Q: What surface does this nanobody cover on its target, a TtsA-like glycoside hydrolase family 108 domain-containing protein?

The target sequence is: MSLTFDTAFDRLIGHEGKFTEDPKDRGNWTTGVIGKGQCKGTNYGISAMTYPDLDIRNLTLDQAKAIYKRDWWDRINADDLHPAIVFQVWDFAVNAGMGTAKRKLQKSVNVAEDGIIGPMTIKAIKKADLNDVLLKFNAAKLKHYTSLSNWQRYGKGWTNRTADQLLYAALDN

The starting nanobody is: QLQLVESGGGLVQAGGSMRLSCAASRNVEDDEVGWHRQAPGKQRELVAKIAISSTYYADSVKGRFTISRDNTKNTVYLQMNSLKVEDTAVYYCAAPVDYLSPDYWGQGTQVTVSS

A: It covers several helices and neighbouring loops, where positively charged side chains lie alongside hydrophobic patches and exposed backbone. All structures and binding outcomes here are computed predictions, not measurements. Numbering runs sequentially along each chain, without an antibody scheme.

Of the three binding loops, CDR1 sets acidic residues against the target's Arg75, Lys102 and Arg103. CDR2 lies by the target's Thr50, Asp71 and Arg75, while CDR3 reaches its Ala96, His144 and Trp158. This design is the current lead.

Q: Up, down or flat: how does the variant with I52G, P96D and Y99F affect binding?

A: Sharply down, by prediction. In the current lead, Ile52 of CDR2 rests on target Arg75. In CDR3, Pro96 grazes target Arg26, and Tyr99 lies against target Gly27, Met49 and Ala96. The variant has no reliable placement, so its contacts cannot explain the result. Removing a side chain and loosening two loops may be costly, but no single edit can be blamed.

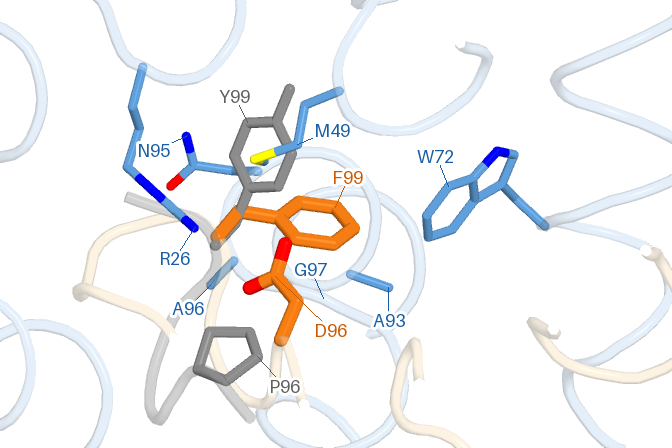
Y99F and P96D are shown near target Arg26, Met49 and Ala96, with old side chains gray, new ones orange and target residues blue. Here and below, any dashes link polar atoms that lie close in one sampled model; the text goes by what most predictions agree on, which may be fewer bonds.

Q: Does pairing Y99F with L100N improve or worsen binding?

A: Neither; the prediction is about neutral, so the current lead stays. Phe99 lacks the hydroxyl but keeps the backbone hydrogen bond to target Ala96, and its packing now includes target Trp72, Asn95 and Gly97. Next door, Asn100 retains target Trp158 and adds Leu148, but loses leucine's contact with Tyr154 and its backbone bond to Asn150. Binder Ser53 gains a bond to target Arg70. The gains and losses may cancel.

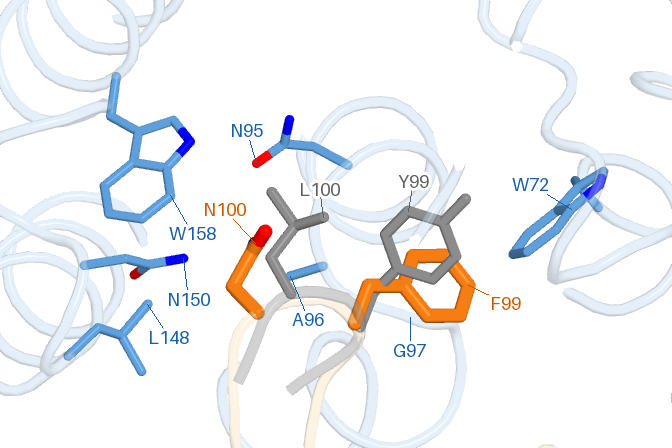
Y99F and L100N are shown with target Trp72, Ala96, Leu148 and Trp158.

Q: How do S53T and S101Y affect the thermodynamic favourability of binding?

A: It is predicted to go down. Thr53 in CDR2 keeps serine's hydrogen bond to target Asp71 and adds packing there. Tyr101 in CDR3 keeps the backbone bond to target Arg26, leans on His144 and Leu148, and bonds to Ser147. These added contacts do not explain the decline.

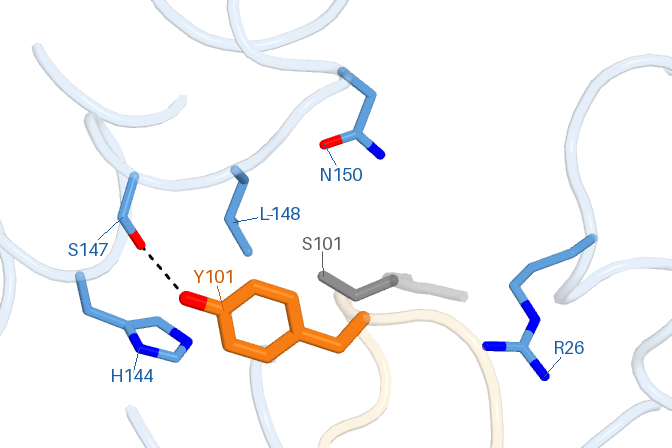
S101Y is shown with target Arg26, His144, Ser147 and Leu148.

Q: Good or bad for binding: R26G with Y99K?

A: Bad, in the prediction. The binder's Arg26, in CDR1, lies against target Arg103 despite their like charges, whereas glycine only brushes Asp114. Lys99 bonds to the backbone of target Gly45 and Val94 and touches Asn95, but gives up tyrosine's ring packing and backbone bond to Ala96. Binder Asn27 gains a backbone bond to target Arg103, while Glu32 loses its bond to target Thr50. Lost packing at either edited site could outweigh the relief from repulsion.

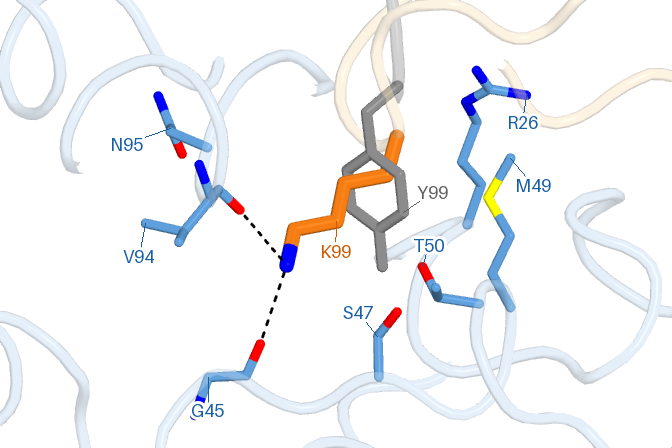
Y99K is shown with target Gly45, Met49, Val94 and Asn95.

Q: Is binding up, down or flat with N27H, P102Y and D103Q?

A: Down, as modelled. His27 in CDR1 sits on target Ile116, as asparagine does. In CDR3, Pro102 skims the target and Asp103 forms a salt bridge with target Arg26, but neither replacement holds a lasting contact. Hydrogen bonds from binder Glu32 to target Thr50 and from framework Gln43 to target Lys36 also disappear. The missing salt bridge is a plausible cause, though it is not isolated.

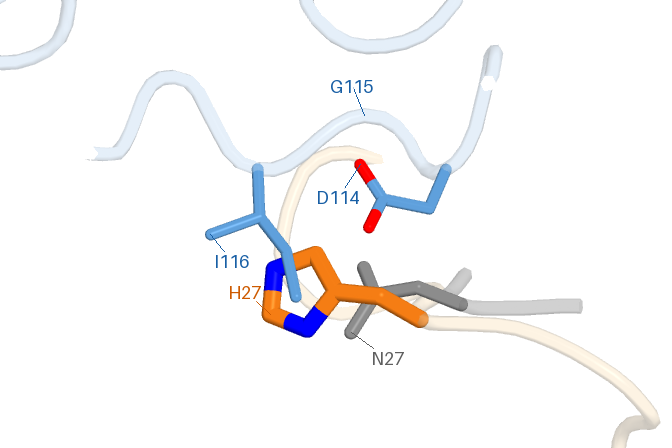
N27H is shown with target Asp114, Gly115 and Ile116.

Q: Can you tell me whether D98Y improves or worsens binding?

A: It worsens predicted binding. Asp98 in CDR3 touches target Ala96 and hydrogen-bonds to His144. Tyrosine spreads over target Asn95, Ala96 and Gly97 without that bond. Its neighbours gain some packing, but binder Lys49 and Ser101 lose bonds to target Thr30 and Arg26, respectively. The site seems to suit a compact hydrogen-bond acceptor better than a bulky ring.

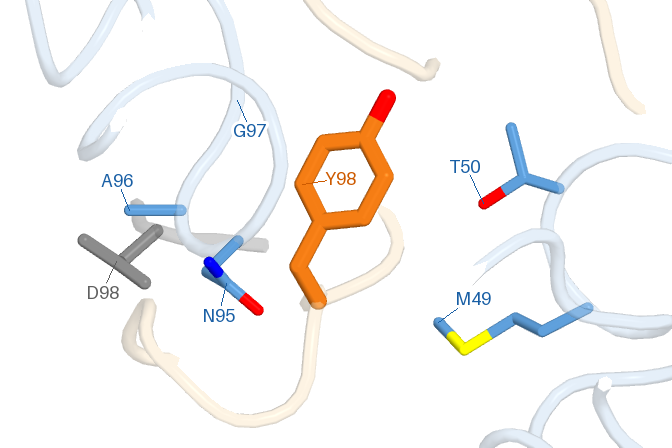
D98Y is shown near target Asn95, Ala96 and Gly97, with the old binder laid onto the new pose.

Q: What does E32L do to the favourability of binding?

A: It is essentially unaffected in the prediction, and the edit is not kept. Glu32 in CDR1 touches and hydrogen-bonds to target Thr50. Leucine settles against Met49 instead, and binder Asp98 gains contact with target Thr100. The bond appears dispensable, or replaceable by hydrophobic contact.

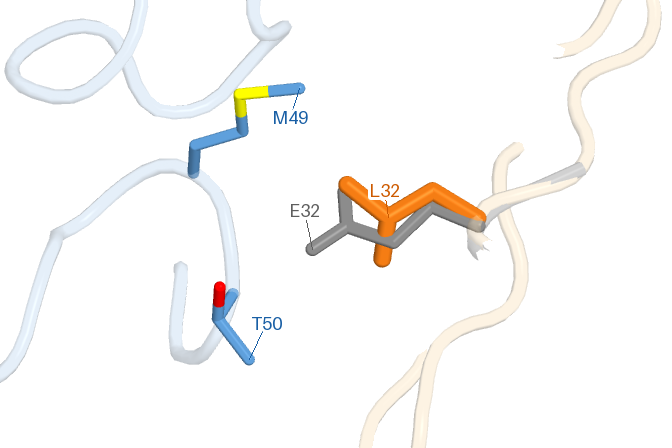
E32L is shown with target Met49 and Thr50.

Q: Is R26E together with D98Y good or bad for binding?

A: Very bad, by prediction. Glutamate in place of binder Arg26 could in principle attract target Arg103, but no dependable pose emerges to show it. D98Y removes the aspartate that bonds to target His144 and is already unfavourable alone. No contacts are available to explain the further drop.

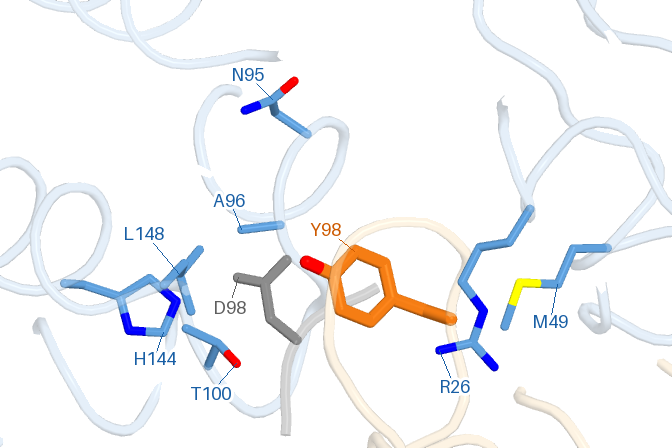
D98Y is shown near target Ala96, Thr100 and His144, with the variant laid onto the earlier design's pose.

Q: Up, down or flat for D98L alone?

A: Predicted binding is far down. Leucine meets target Thr50 in place of Ala96 and His144. Binder Tyr99 gains a backbone bond to target Asn150, but binder Glu32, Gln43 and Ser101 all lose hydrogen bonds. Leucine is much nearer aspartate's size than tyrosine is, which suggests that the carboxylate itself helps seat the loop.

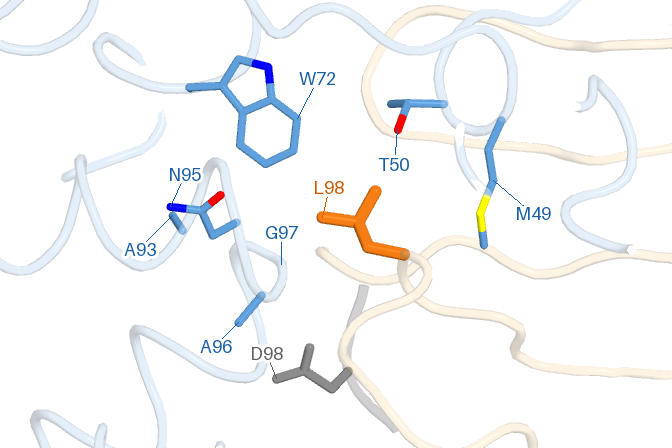
D98L is shown near target Met49, Thr50 and Ala96, with the old binder laid onto the new pose.

Q: Do I52F and L100N improve or worsen binding?

A: They improve predicted binding, and both enter the current lead. Where Ile52 rests only on target Arg75, Phe52 also reaches Thr50, Asp71 and Trp72. Asn100 keeps the backbone bond to target Asn150 and contact with Trp158, while leaving Tyr154. Binder Glu29, Ser53 and Ser54 gain contacts with target Arg75, Arg70 and Tyr51, respectively, and binder Lys49 loses its bond to target Thr30. A broad ring plausibly covers this helical patch better, but the credit belongs to the pair.

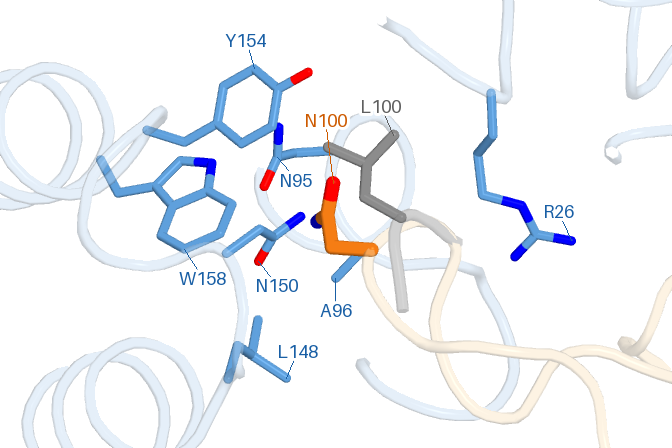
L100N is shown with target Asn150, Tyr154 and Trp158.

Q: How is the favourability of binding affected by E32D, S53E and D98L?

A: It is predicted to fall steeply. The shorter Asp32 no longer holds target Thr50. Glu53 trades serine's bonds to target Arg70 and Asp71 for a glancing touch on Arg75, and Leu98 leaves target Ala96 and His144, scarcely reaching Arg26. Binder Phe52, Pro96 and Val97 lose contacts too. This resembles D98L alone, although the other edits may contribute.

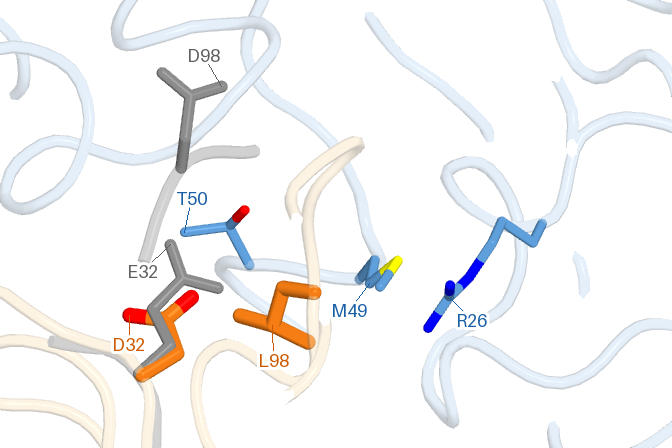
D98L and E32D are shown near target Arg26, Met49 and Thr50, with the old binder laid onto the new pose.

Q: Good or bad for binding: S54T with D98L?

A: Bad, by a wide predicted margin. Ser54 in CDR2 sits against target Tyr51, while threonine finds no stable partner. Leu98 keeps target Ala96 but loses His144. Binder Tyr99 picks up target Gly27, but binder Phe52 leaves target Thr50 and Ser53 loses its bonds to target Arg70 and Asp71. The missing aspartate is again a likely cause, so S54T is hard to judge.

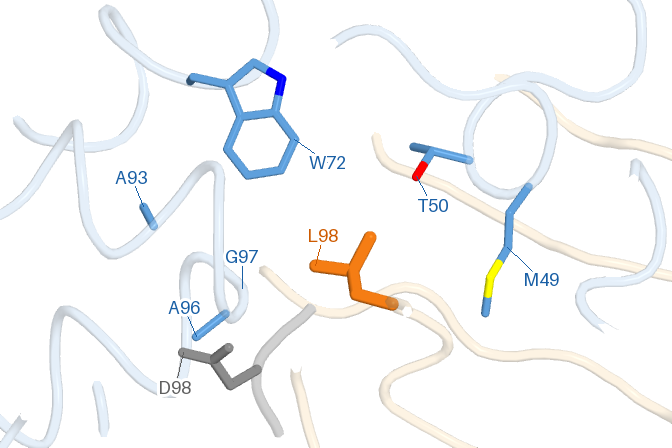
D98L is shown near target Met49, Trp72 and Ala96, with the old binder laid onto the new pose.

Q: Does binding go up, go down or stay flat with D30T and D98T?

A: It goes far down in the prediction. Asp30 in CDR1 forms salt bridges with target Arg75 and Lys102 and touches Met98, while binder Asp98 bonds to target His144. Threonine can hydrogen-bond but carries no charge, so either loss could matter. The variant's placement is too uncertain to say more.

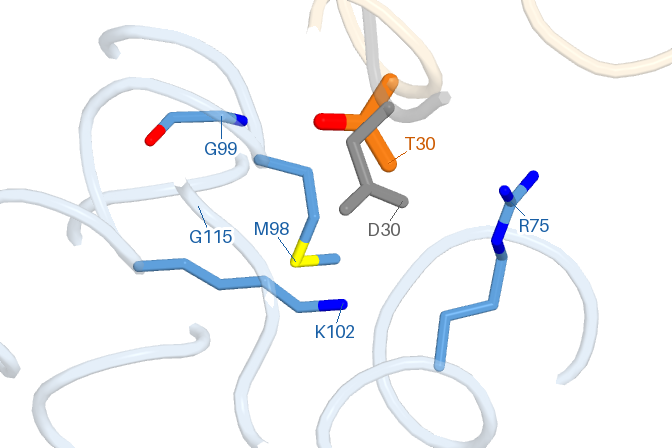
D30T is shown with target Arg75, Met98 and Lys102.

Q: Do P96L, Y99F and S101A improve or worsen binding?

A: They improve it, as modelled, and all three CDR3 edits join the current lead. Leu96 lies on target Met49, as proline does. Phe99 keeps tyrosine's packing and backbone bond to target Ala96, and adds Asn95. Ala101 gives up the backbone bond to target Arg26. Binder Asp98 gains a bond to target Thr100, while binder Tyr56 leaves target Asp53. The loop may settle more comfortably, but these modest changes single out no edit.

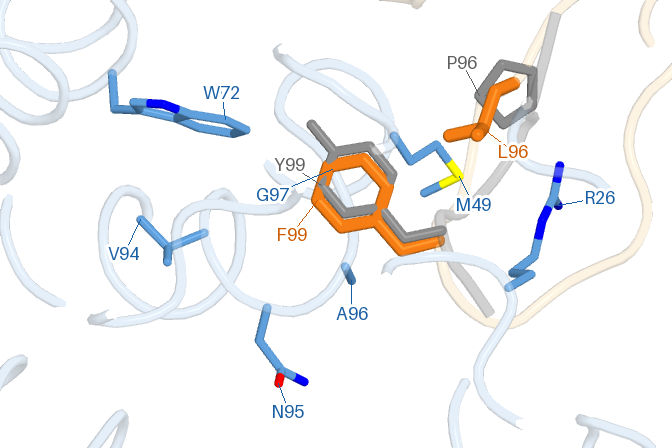
Y99F and P96L are shown with target Met49, Trp72, Asn95 and Ala96.

Q: How does A51L affect the thermodynamic favourability of binding?

A: It is predicted to go up, and this variant becomes the current lead. Ala51 in CDR2 hardly reaches target Thr50, whereas the longer leucine packs against it. Binder Glu32 loses both its bond and its packing there. Nonpolar contact with Thr50 seems to more than repay that loss, which fits the neutral result for E32L.

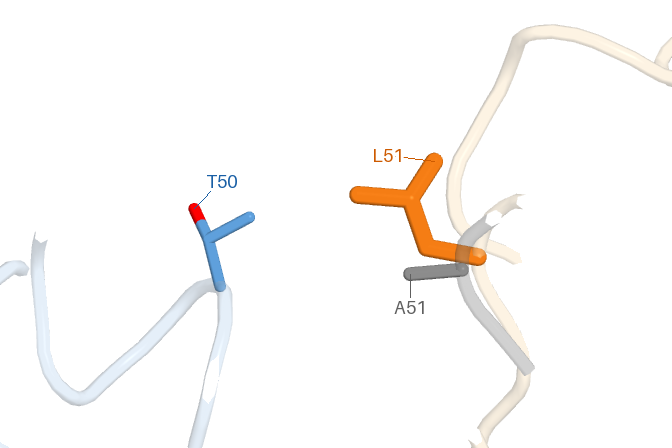
A51L is shown with target Thr50.

Q: Which design is best overall?

A: The one carrying A51L, I52F, P96L, Y99F, L100N and S101A. It is predicted to bind far better than the start, with a confidently modelled interface.

Its sequence is: QLQLVESGGGLVQAGGSMRLSCAASRNVEDDEVGWHRQAPGKQRELVAKILFSSTYYADSVKGRFTISRDNTKNTVYLQMNSLKVEDTAVYYCAALVDFNAPDYWGQGTQVTVSS

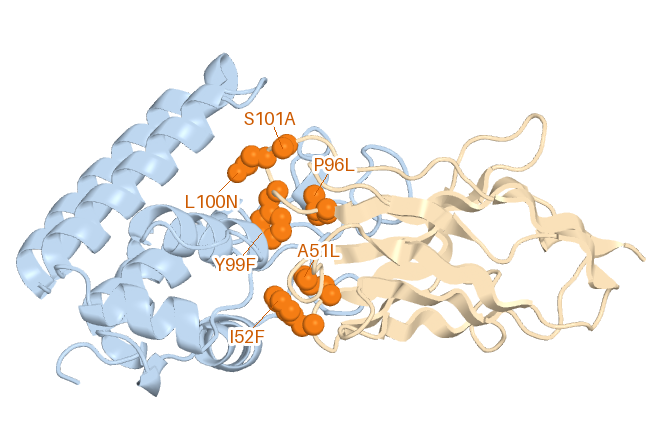
The whole complex is shown with the target pale blue, the binder pale orange and the side chains that differ from the start as orange spheres.

Q: What does this target want from a binder?

A: The predictions favour acidic anchors combined with close hydrophobic packing. The best-supported anchor is binder Asp98, bonded to target His144. The binder's other aspartates meet positive charges: Asp30 faces target Arg75 and Lys102, Asp31 faces target Arg103, and Asp103 faces target Arg26. Their individual worth is not isolated.

For packing, the predictions favour binder Leu51 against target Thr50. As parts of combined edits, they also favour an aromatic ring at 52 against target Trp72 and Arg75, leucine at 96 on target Met49, and phenylalanine at 99 with its backbone bonded to target Ala96. Asparagine fits at binder position 100, beside target Trp158, and position 32 tolerates leucine in the starting design.

Above all, they argue against replacing Asp98, since every variant that does so fares worse. They also disfavour the combinations that remove the charge at binder position 30 or 103, or put glycine at 52, lysine at 99 or tyrosine at 101. Extra contacts alone do not ensure better predicted binding.